Side-chain requirements of a nanobody interface with PhoP

A single glutamate, projecting from a helix and ringed by nanobody side chains, is the most distinctive residue of the site examined here. It belongs to the target, the alkaline phosphatase synthesis transcriptional regulatory protein PhoP from Nitrososphaeria. All structures and binding effects described are computed estimates that only experiment could confirm.

The target sequence is MSLKDANPSSSSSHSIVIVDDEMELASLFKTFLTNVGYDAISFSDPLLALEYFKETPDNHSILITDMRMPGICGIELARKIREENDKIKIFLMTAFDIVDLKNHPDYNAAKIDRLLQKPVRFSELREMINNELKN

The starting nanobody sequence is EVQLVESGGGLVQPGRSLTLSCAASGFTSSNVVMTWYRQAPGKQRELVAFIDIVSIKYADSVKGRFTISRDNAKNSIYLQMNSLRPEDTALYYCAALTPAGEDDLEAVRYWGQGTQVTVSS

Structure prediction before any mutation:
């Protein structure tokens, strides 16, 4: 096995996970990021996303999750993922007033790094991703 | 302007095959999710299959019988429908989900007018 087969730390080492219960929209976000060179994967079922993180806890740099999803909301998902990876950067997308986010019982444990107020602009998202990866 | 034009529908006997086509034009973004939907009389519209640049998904009711594909040279997507059953009878729609603007992650969905598939003896 040559050393070239162990080239895992190239520019593709940054992995983005997208969770949005609207399957086609989750796929669109993934496509958008993939087209500009990011390594992205998407889930429409937040429980499947959590299962994926449990299997690969250290493989991901950024989680982007929608707040409102059936069953488990974005803040609750973030808290659960923090149990598996406390270094991942978590972006939470919200359509409405962010005041109620701080009242969520899991808010402090979720340690949300960025709030994305809908509608989200692509240039804004890219800037946030780049800023988090620089730090 | 985004336009989606479906074709290839018709009347076929059970067990036969059909290929639906959707010619697409007017996209300003490569970030497009293309979907086949269908709606039978008196029922809600349902997702059949979708395709993006990296993945393909199918409804459970059509897995193994239907295949979605893309021809970038013709700017078209297709739905190959094999082993057709009477319950596949529906108006089939092509749909596209794409950003509302070049720098806008809010999505807009466009619909074709539909093509009728009837599976009957």
């Amino acid at each position: 096995m040559s050393l070239k087969d162990a080239n895992p730390s190239s520019s593709s080492s940054h992995s983005i996970v997208i969770v949005d219960d609207e399957m086609e929209l989750a796929s669109l976000f993934k496509t958008f990021l993939t087209n500009v060179g990011y390594d992205a994967i998407s889930f429409s079922d937040p429980l499947l996303a959590l299962e994926y993180f449990k299997e690969t806890p250290d493989n991901h740099s950024i989680l982007i999750t929608d707040m409102r999803m059936p069953g488990i909301c974005g803040i609750e998902l973030a808290r659960k993922i923090r149990e598996e990876n406390d270094k991942i950067k978590i972006f939470l997308m919200t359509a409405f007033d962010i005041v109620d986010l701080k009242n969520h019982p899991d808010y402090n444990a979720a340690k949300i790094d960025r709030l994305l107020q809908k509608p989200v602009r692509f240039s804004e998202l890219r800037e946030m991703i780049n800023n988090e990866l620089k730090n | 302007e985004v336009q989606l034009v479906e074709s290839g529908g018709g009347l076929v006997q059970p067990g036969r095959s059909l290929t639906l086509s959707c010619a697409a034009s007017g996209f300003t973004s490569s970030n497009v999710v293309m979907t086949w939907y269908r709606q039978a009389p008196g029922k809600q519209r349902e997702l059949v299959a979708f395709i993006d640049i990296v993945s393909i998904k199918y409804a459970d009711s059509v897995k193994g019988r239907f295949t979605i594909s893309r021809d970038n040279a013709k700017n078209s997507i297709y739905l190959q429908m094999n082993s057709l059953r009477p319950e596949d009878t529906a108006l089939y729609y092509c749909a596209a989900l794409t950003p509302a603007g070049e720098d806008d992650l809010e999505a807009v969905r466009y619909w074709g007018q539909g093509t009728q598939v009837t599976v009957s003896s």

The glutamate is target Glu24. It forms hydrogen bonds with binder Thr35 and Tyr37 and a salt bridge with binder Arg109. The binding loops CDR1 and CDR2 lie along its helix, from target Met23 to Asn35, while CDR3 also reaches a second segment, target Pro119 to Ser123. Each variant is made from, and compared with, the baseline, meaning the best design so far. All mutations are in the binder.

The mutant carrying S30Q and F50W has diminished predicted binding. Ser30 in CDR1 has no stable contact, whereas Phe50 in CDR2 rests against target Met23 and Ser27. The larger indole may fit that surface poorly, but the variant cannot be placed reliably and neither mutation is tested alone.

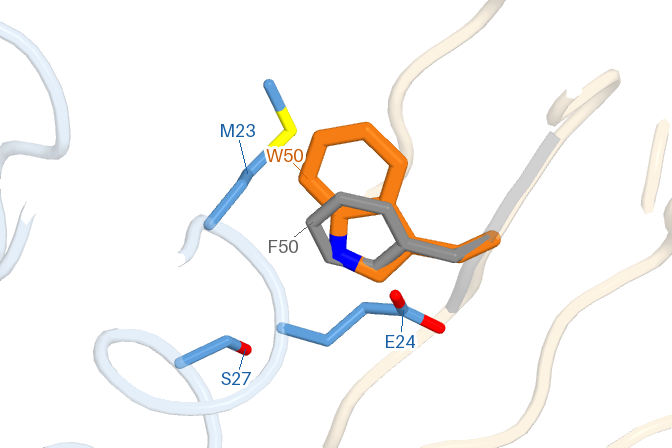
F50W overlaid on the baseline pose near target Met23, Glu24 and Ser27, with the old side chain gray, the new one orange and target residues blue. In every panel, a dashed line is a polar contact in that particular model; only those that persist from model to model count as bonds in the text.

When N31E and E106M are applied, the predicted interaction weakens. Asn31 in CDR1 originally lies against target Thr31 and Phe32 and hydrogen bonds to Asn35, while Glu106 in CDR3 meets target Pro119. One position gains a charge and the other loses one. With no dependable pose, it is unclear which matters.

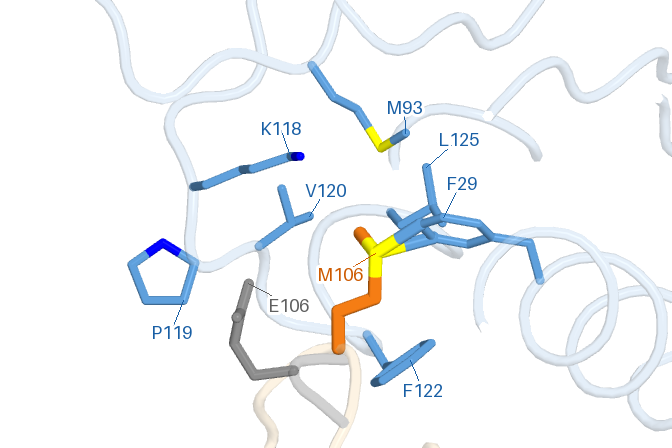
E106M, with target residues including Lys118, Pro119 and Val120.

S30Y with L105I is computed to be roughly affinity-neutral, so the baseline stands. The new tyrosine only grazes target Asn35. Leu105 in CDR3 occupies a largely hydrophobic patch formed by target Phe29, Phe32, Val120, Arg121, Phe122 and Leu125. Isoleucine gives up Phe32 and Leu125 but keeps the rest, including a backbone hydrogen bond to Val120, as befits a conservative exchange.

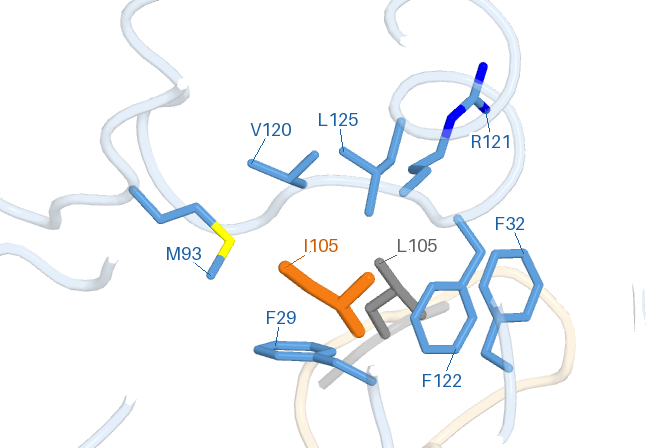
L105I, with target residues including Phe29, Phe32, Val120 and Phe122.

For the binder carrying L97R and R109Y, both in CDR3, predicted association is strongly disfavored. In the baseline, Leu97 sits against target Glu24, Leu25 and Leu28, and Arg109 pairs with the charge of Glu24. No reliable pose emerges, but placing a charge beside leucines while removing the existing salt bridge could plausibly be costly at both positions.

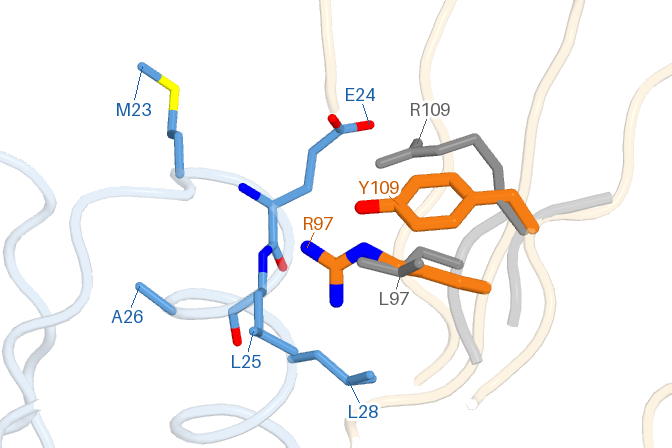
L97R and R109Y overlaid on the baseline pose near target Glu24, Leu25 and Leu28.

The engagement of the L105N and R109L variant is expected to fade. Asparagine brings a polar amide to the position facing target Phe29 and Phe122, and leucine cannot form the salt bridge to target Glu24. The geometry is uncertain, although a second loss on replacing binder Arg109 suggests that its charge is useful.

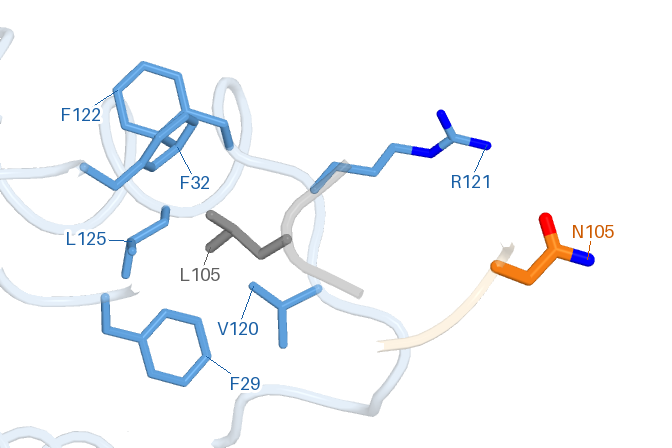
L105N overlaid on the baseline pose near target Phe29, Val120 and Phe122.

For N31L with T98I, the computed verdict is about neutral for binding, and neither is retained. Binder Leu31 keeps contact with target Phe32 but loses Thr31 and the hydrogen bond to Asn35. In CDR3, Thr98 only brushes target Leu28, and isoleucine finds no lasting partner. New hydrogen bonds from CDR2 to target Ser27 and Thr31 may offset the losses.

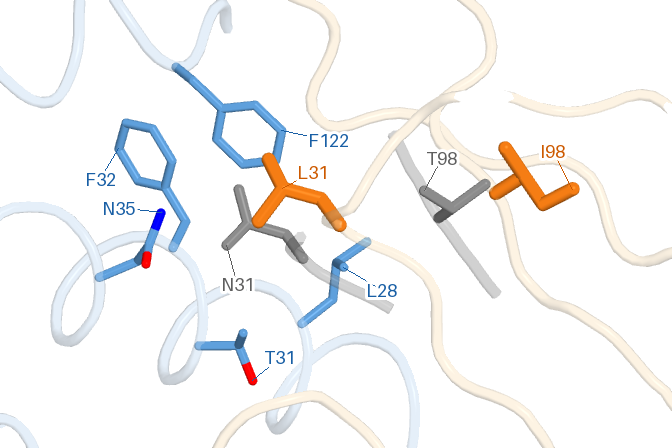
N31L and T98I, with target Leu28, Thr31, Phe32, Asn35 and Phe122.

The mutant with V33M and D103T shows greatly diminished predicted binding. Val33 in CDR1 normally nestles against target Glu24, Ser27 and Leu28, while Asp103 in CDR3 hydrogen bonds to target Ser123 and, backbone to backbone, to Phe122. Methionine may be too long for the first site, and threonine may disturb the second, but the modelled complex is too uncertain to tell.

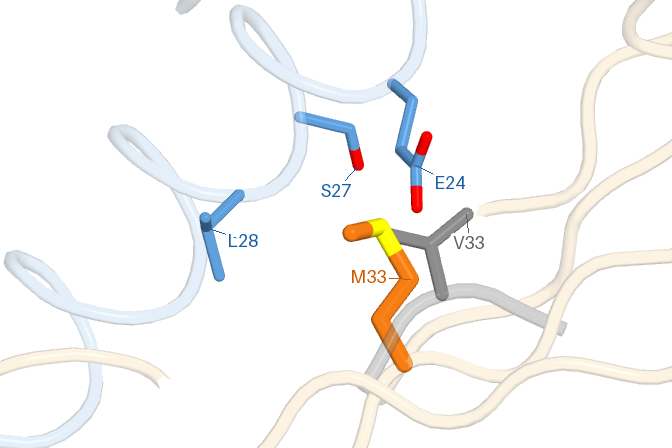
V33M, with target Glu24, Ser27 and Leu28.

When V33F and L105W are applied, modelled binding weakens sharply. Both replace aliphatic side chains with large rings, one facing the target helix at Ser27 and Leu28, the other the patch around target Phe29. Hydrophobicity alone is evidently insufficient. Crowding is a reasonable inference, though no trustworthy pose shows it.

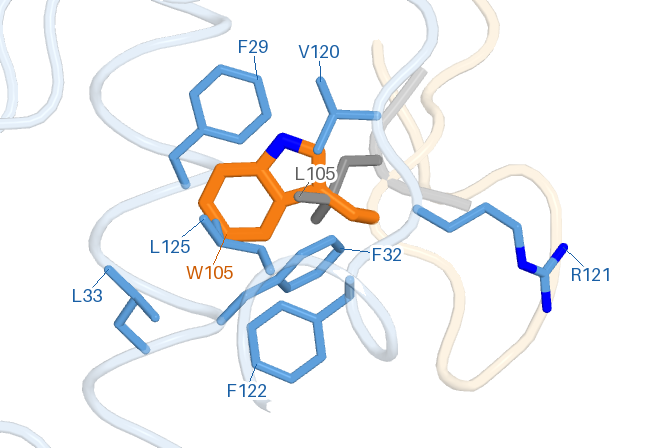
L105W, with target residues including Phe29, Phe32, Phe122 and Leu125.

V33Q with L105S is predicted to be strongly affinity-reducing. Glutamine is longer and more polar than the valine beside target Leu28, and serine offers little of leucine's nonpolar surface. The binder again has no well-defined placement. The recurrence of large losses on replacing Val33 points toward that position without isolating it.

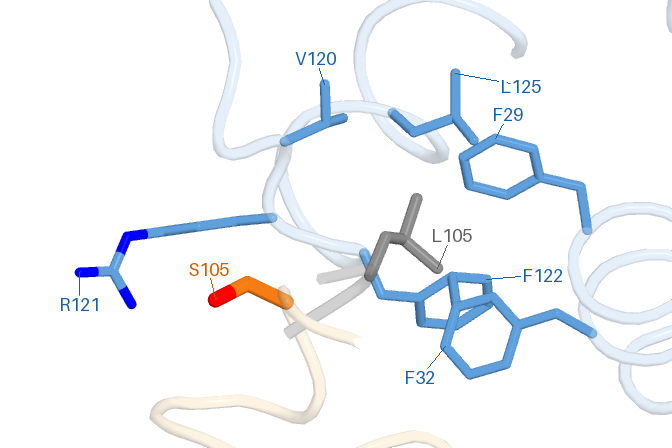
L105S overlaid on the baseline pose near target Phe29, Val120 and Phe122.

For the binder carrying T35N and L105V, predicted association is on par with the baseline, which is kept. In CDR1, asparagine preserves threonine's hydrogen bond and packing with target Glu24. Val105, however, makes no persistent contact, and binder Asp103 loses its bonds to the target backbone at Phe122 and Ser123. Binder Pro99 gains contact with target Phe122. Filling the hydrophobic patch from position 105 thus appears dispensable, at least in this combination.

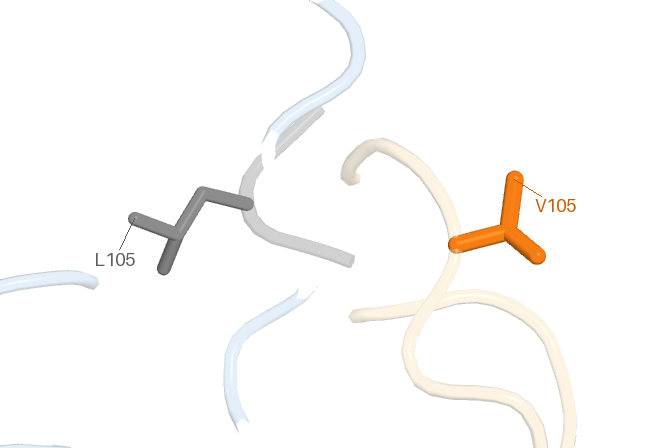
L105V, with the old binder overlaid on the new pose and no target residue near enough to draw.

Engagement by the V33Y and D103Y variant is expected to fall steeply. Bulky phenols replace both the compact valine against the target helix and the aspartate that bonds to target Ser123. No credible pose is obtained, but the result again fits the idea that binder position 33 has little spare room.

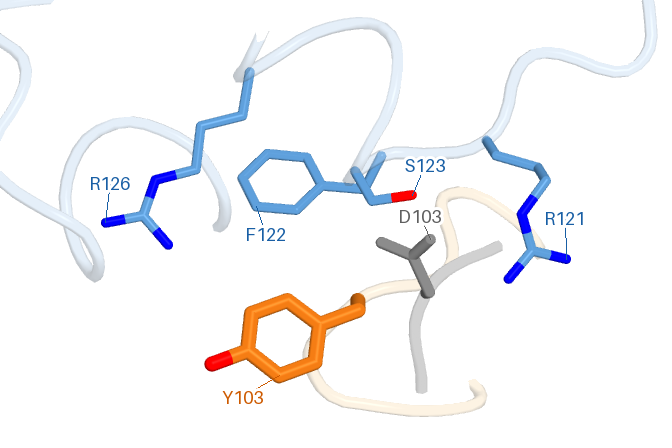
D103Y, with target Arg121, Phe122, Ser123 and Arg126.

For D52N with T98N, the computed verdict is destabilizing for binding. Asp52 in CDR2 hydrogen bonds to target Ser27 in the baseline, and Thr98 lies at the edge of target Leu28. Asparagine can still form hydrogen bonds at either position, and the variant's pose is unresolved, so the contacts do not explain the loss.

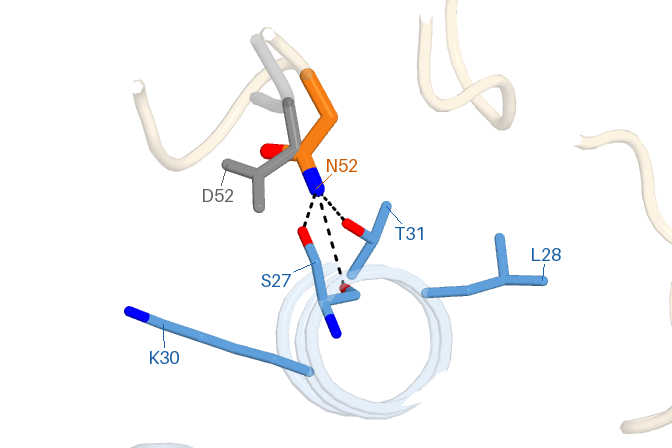
D52N, with target Ser27, Leu28, Lys30 and Thr31.

The mutant combining T98N and L105Y also has diminished predicted binding. Tyrosine replaces the leucine beside target Phe29 and Val120, but its own contacts cannot be assigned reliably. T98N is shared with the preceding variant. Since Thr98 hardly meets the target, any harm from that mutation might act through the shape of CDR3.

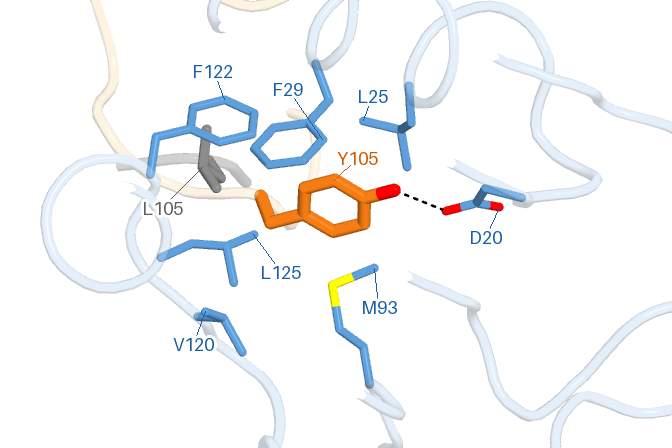
L105Y, with target residues including Leu25, Phe29, Val120 and Phe122.

When D52N and I53S are applied, predicted binding strengthens, and this variant becomes the baseline. Where Asp52 bonds only to target Ser27, Asn52 bonds to its side chain and backbone and also to target Thr31, plausibly because an amide donates hydrogen bonds as well as accepting them. Ser53 largely withdraws from target Thr31, and neighboring binder Val54 settles against target Thr31 and Thr34. Framework Leu47 also reaches target Glu24, although binder Leu97 loses target Leu28. The gain belongs to the pair, but it makes T98N the likelier liability in the earlier D52N variant.

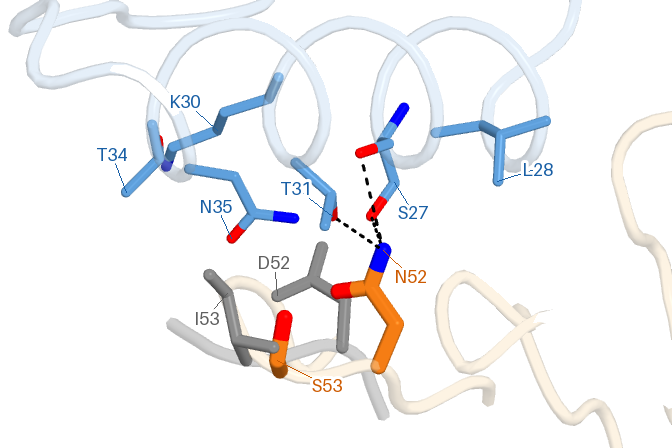
D52N and I53S, with target residues including Ser27, Thr31 and Thr34.

L97A with D104T, both in CDR3, is computed to be strongly affinity-reducing against the new baseline. Alanine still touches target Glu24 but no longer reaches Leu25, and binder Thr35 and Leu47 also stop packing against the glutamate. Position 104 has only glancing contacts before and after. The shortened side chain at 97 is therefore the more probable cause, perhaps by loosening the enclosure of Glu24.

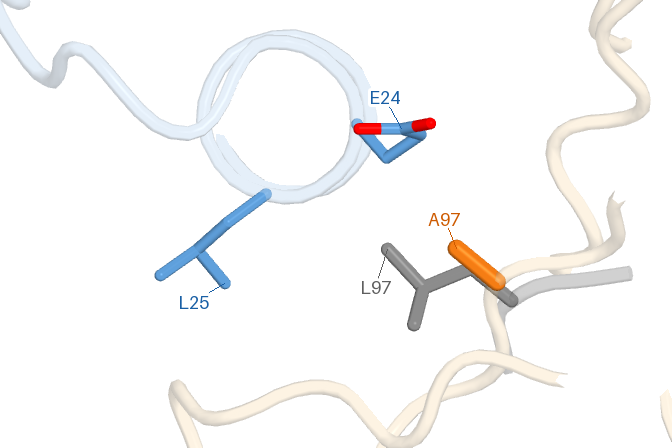
L97A, with target Glu24 and Leu25.

For the binder carrying F50R and D104Y, predicted association is heavily disfavored. Phe50 covers target Met23, Glu24 and Ser27 in the baseline, and a flexible, charged arginine is probably a poor substitute for its flat ring. Asp104 merely skims target Phe32 and Val120, but without a settled pose a penalty from the tyrosine cannot be excluded.

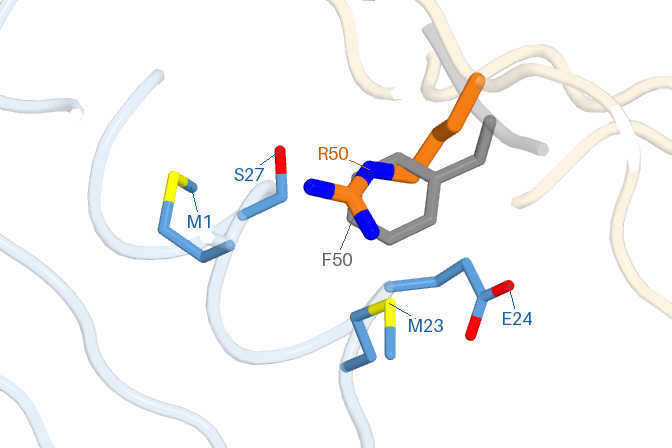
F50R, with target Met1, Met23, Glu24 and Ser27.

The engagement of the N31M and K57V variant is expected to remain steady, and the baseline is unchanged. Binder position 31 exchanges target Leu28 for Phe32 while keeping Thr31, and Val57 in CDR2 rests on target Met23, which lysine scarcely reaches. These nonpolar contacts may be balanced by the loss of binder Asp103's hydrogen bonds to the target backbone.

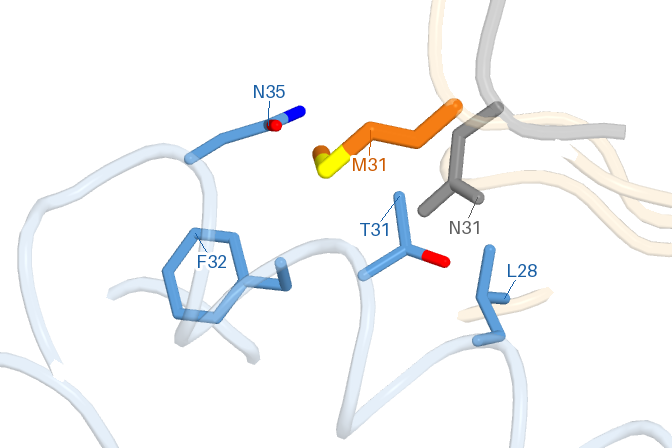
N31M, with target Leu28, Thr31, Phe32 and Asn35.

For N52T with L105Y, the computed verdict is stabilizing for binding, and both mutations are carried forward. Thr52 keeps the hydrogen bond to target Thr31 but gives up those to Ser27. Tyr105 leaves the hydrophobic patch, loses the backbone bond to target Val120 and only grazes Phe122. Meanwhile, binder Leu97 regains target Leu28, binder Asn31 shifts from target Thr31 to Phe32, and binder Pro99 moves from target Phe32 to Phe122. Both mutated residues lose contacts, so their own interactions do not explain the gain, which may reflect a resettling of the loops.

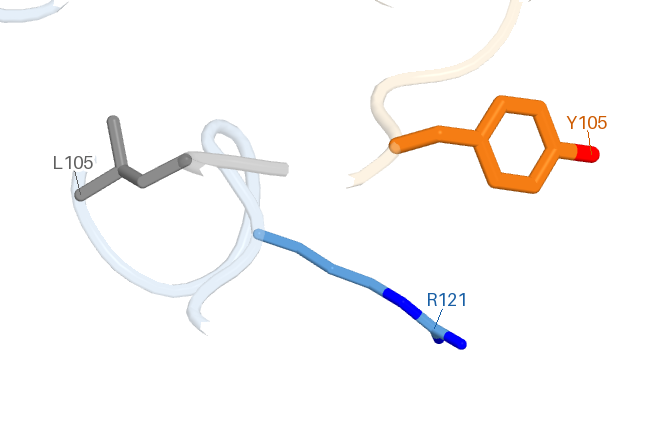
L105Y near target Arg121, with the old binder overlaid on the new pose.

This last variant is the best overall. It differs from the start by D52T, I53S and L105Y and is predicted to bind far better, although its modelled interface carries only moderate confidence.

Its sequence is EVQLVESGGGLVQPGRSLTLSCAASGFTSSNVVMTWYRQAPGKQRELVAFITSVSIKYADSVKGRFTISRDNAKNSIYLQMNSLRPEDTALYYCAALTPAGEDDYEAVRYWGQGTQVTVSS

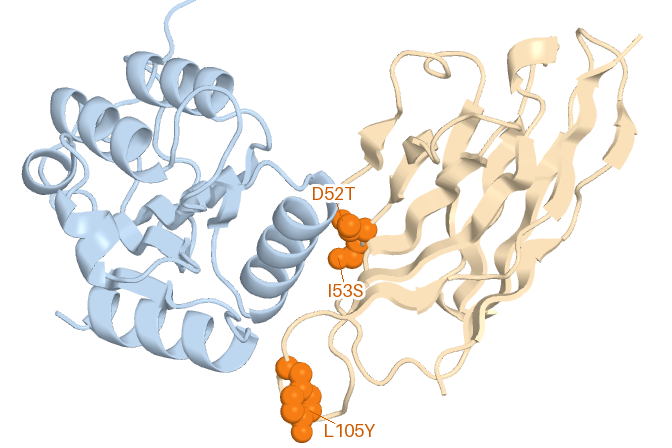
The whole final complex, with the target pale blue, the binder pale orange and side chains that differ from the start as orange spheres.

Taken together, the predictions favor a binder that encloses target Glu24. Its polar partners are hydrogen-bonding side chains at binder positions 35 and 37, with threonine or asparagine acceptable at 35, and a positive charge at 109. Nonpolar packing around them comes from compact Val33, Leu47, aromatic Phe50 and Leu97, which extends to target Leu25 and Leu28. Further along the helix, the favored designs pair a small, neutral hydrogen-bonding residue at 52, directed at target Thr31, with serine at 53 and packing from Val54. In the best design, binder Pro99, Asp104 and Glu106 hold the target segment from Pro119 to Ser123, while position 105 need not fill the hydrophobic patch.

The predictions argue against longer or bulkier residues at binder position 33, arginine or alanine at 97, tryptophan or arginine at 50, asparagine at 98, and removal of Arg109. Because every variant carries two mutations, each of these preferences remains an inference from paired changes.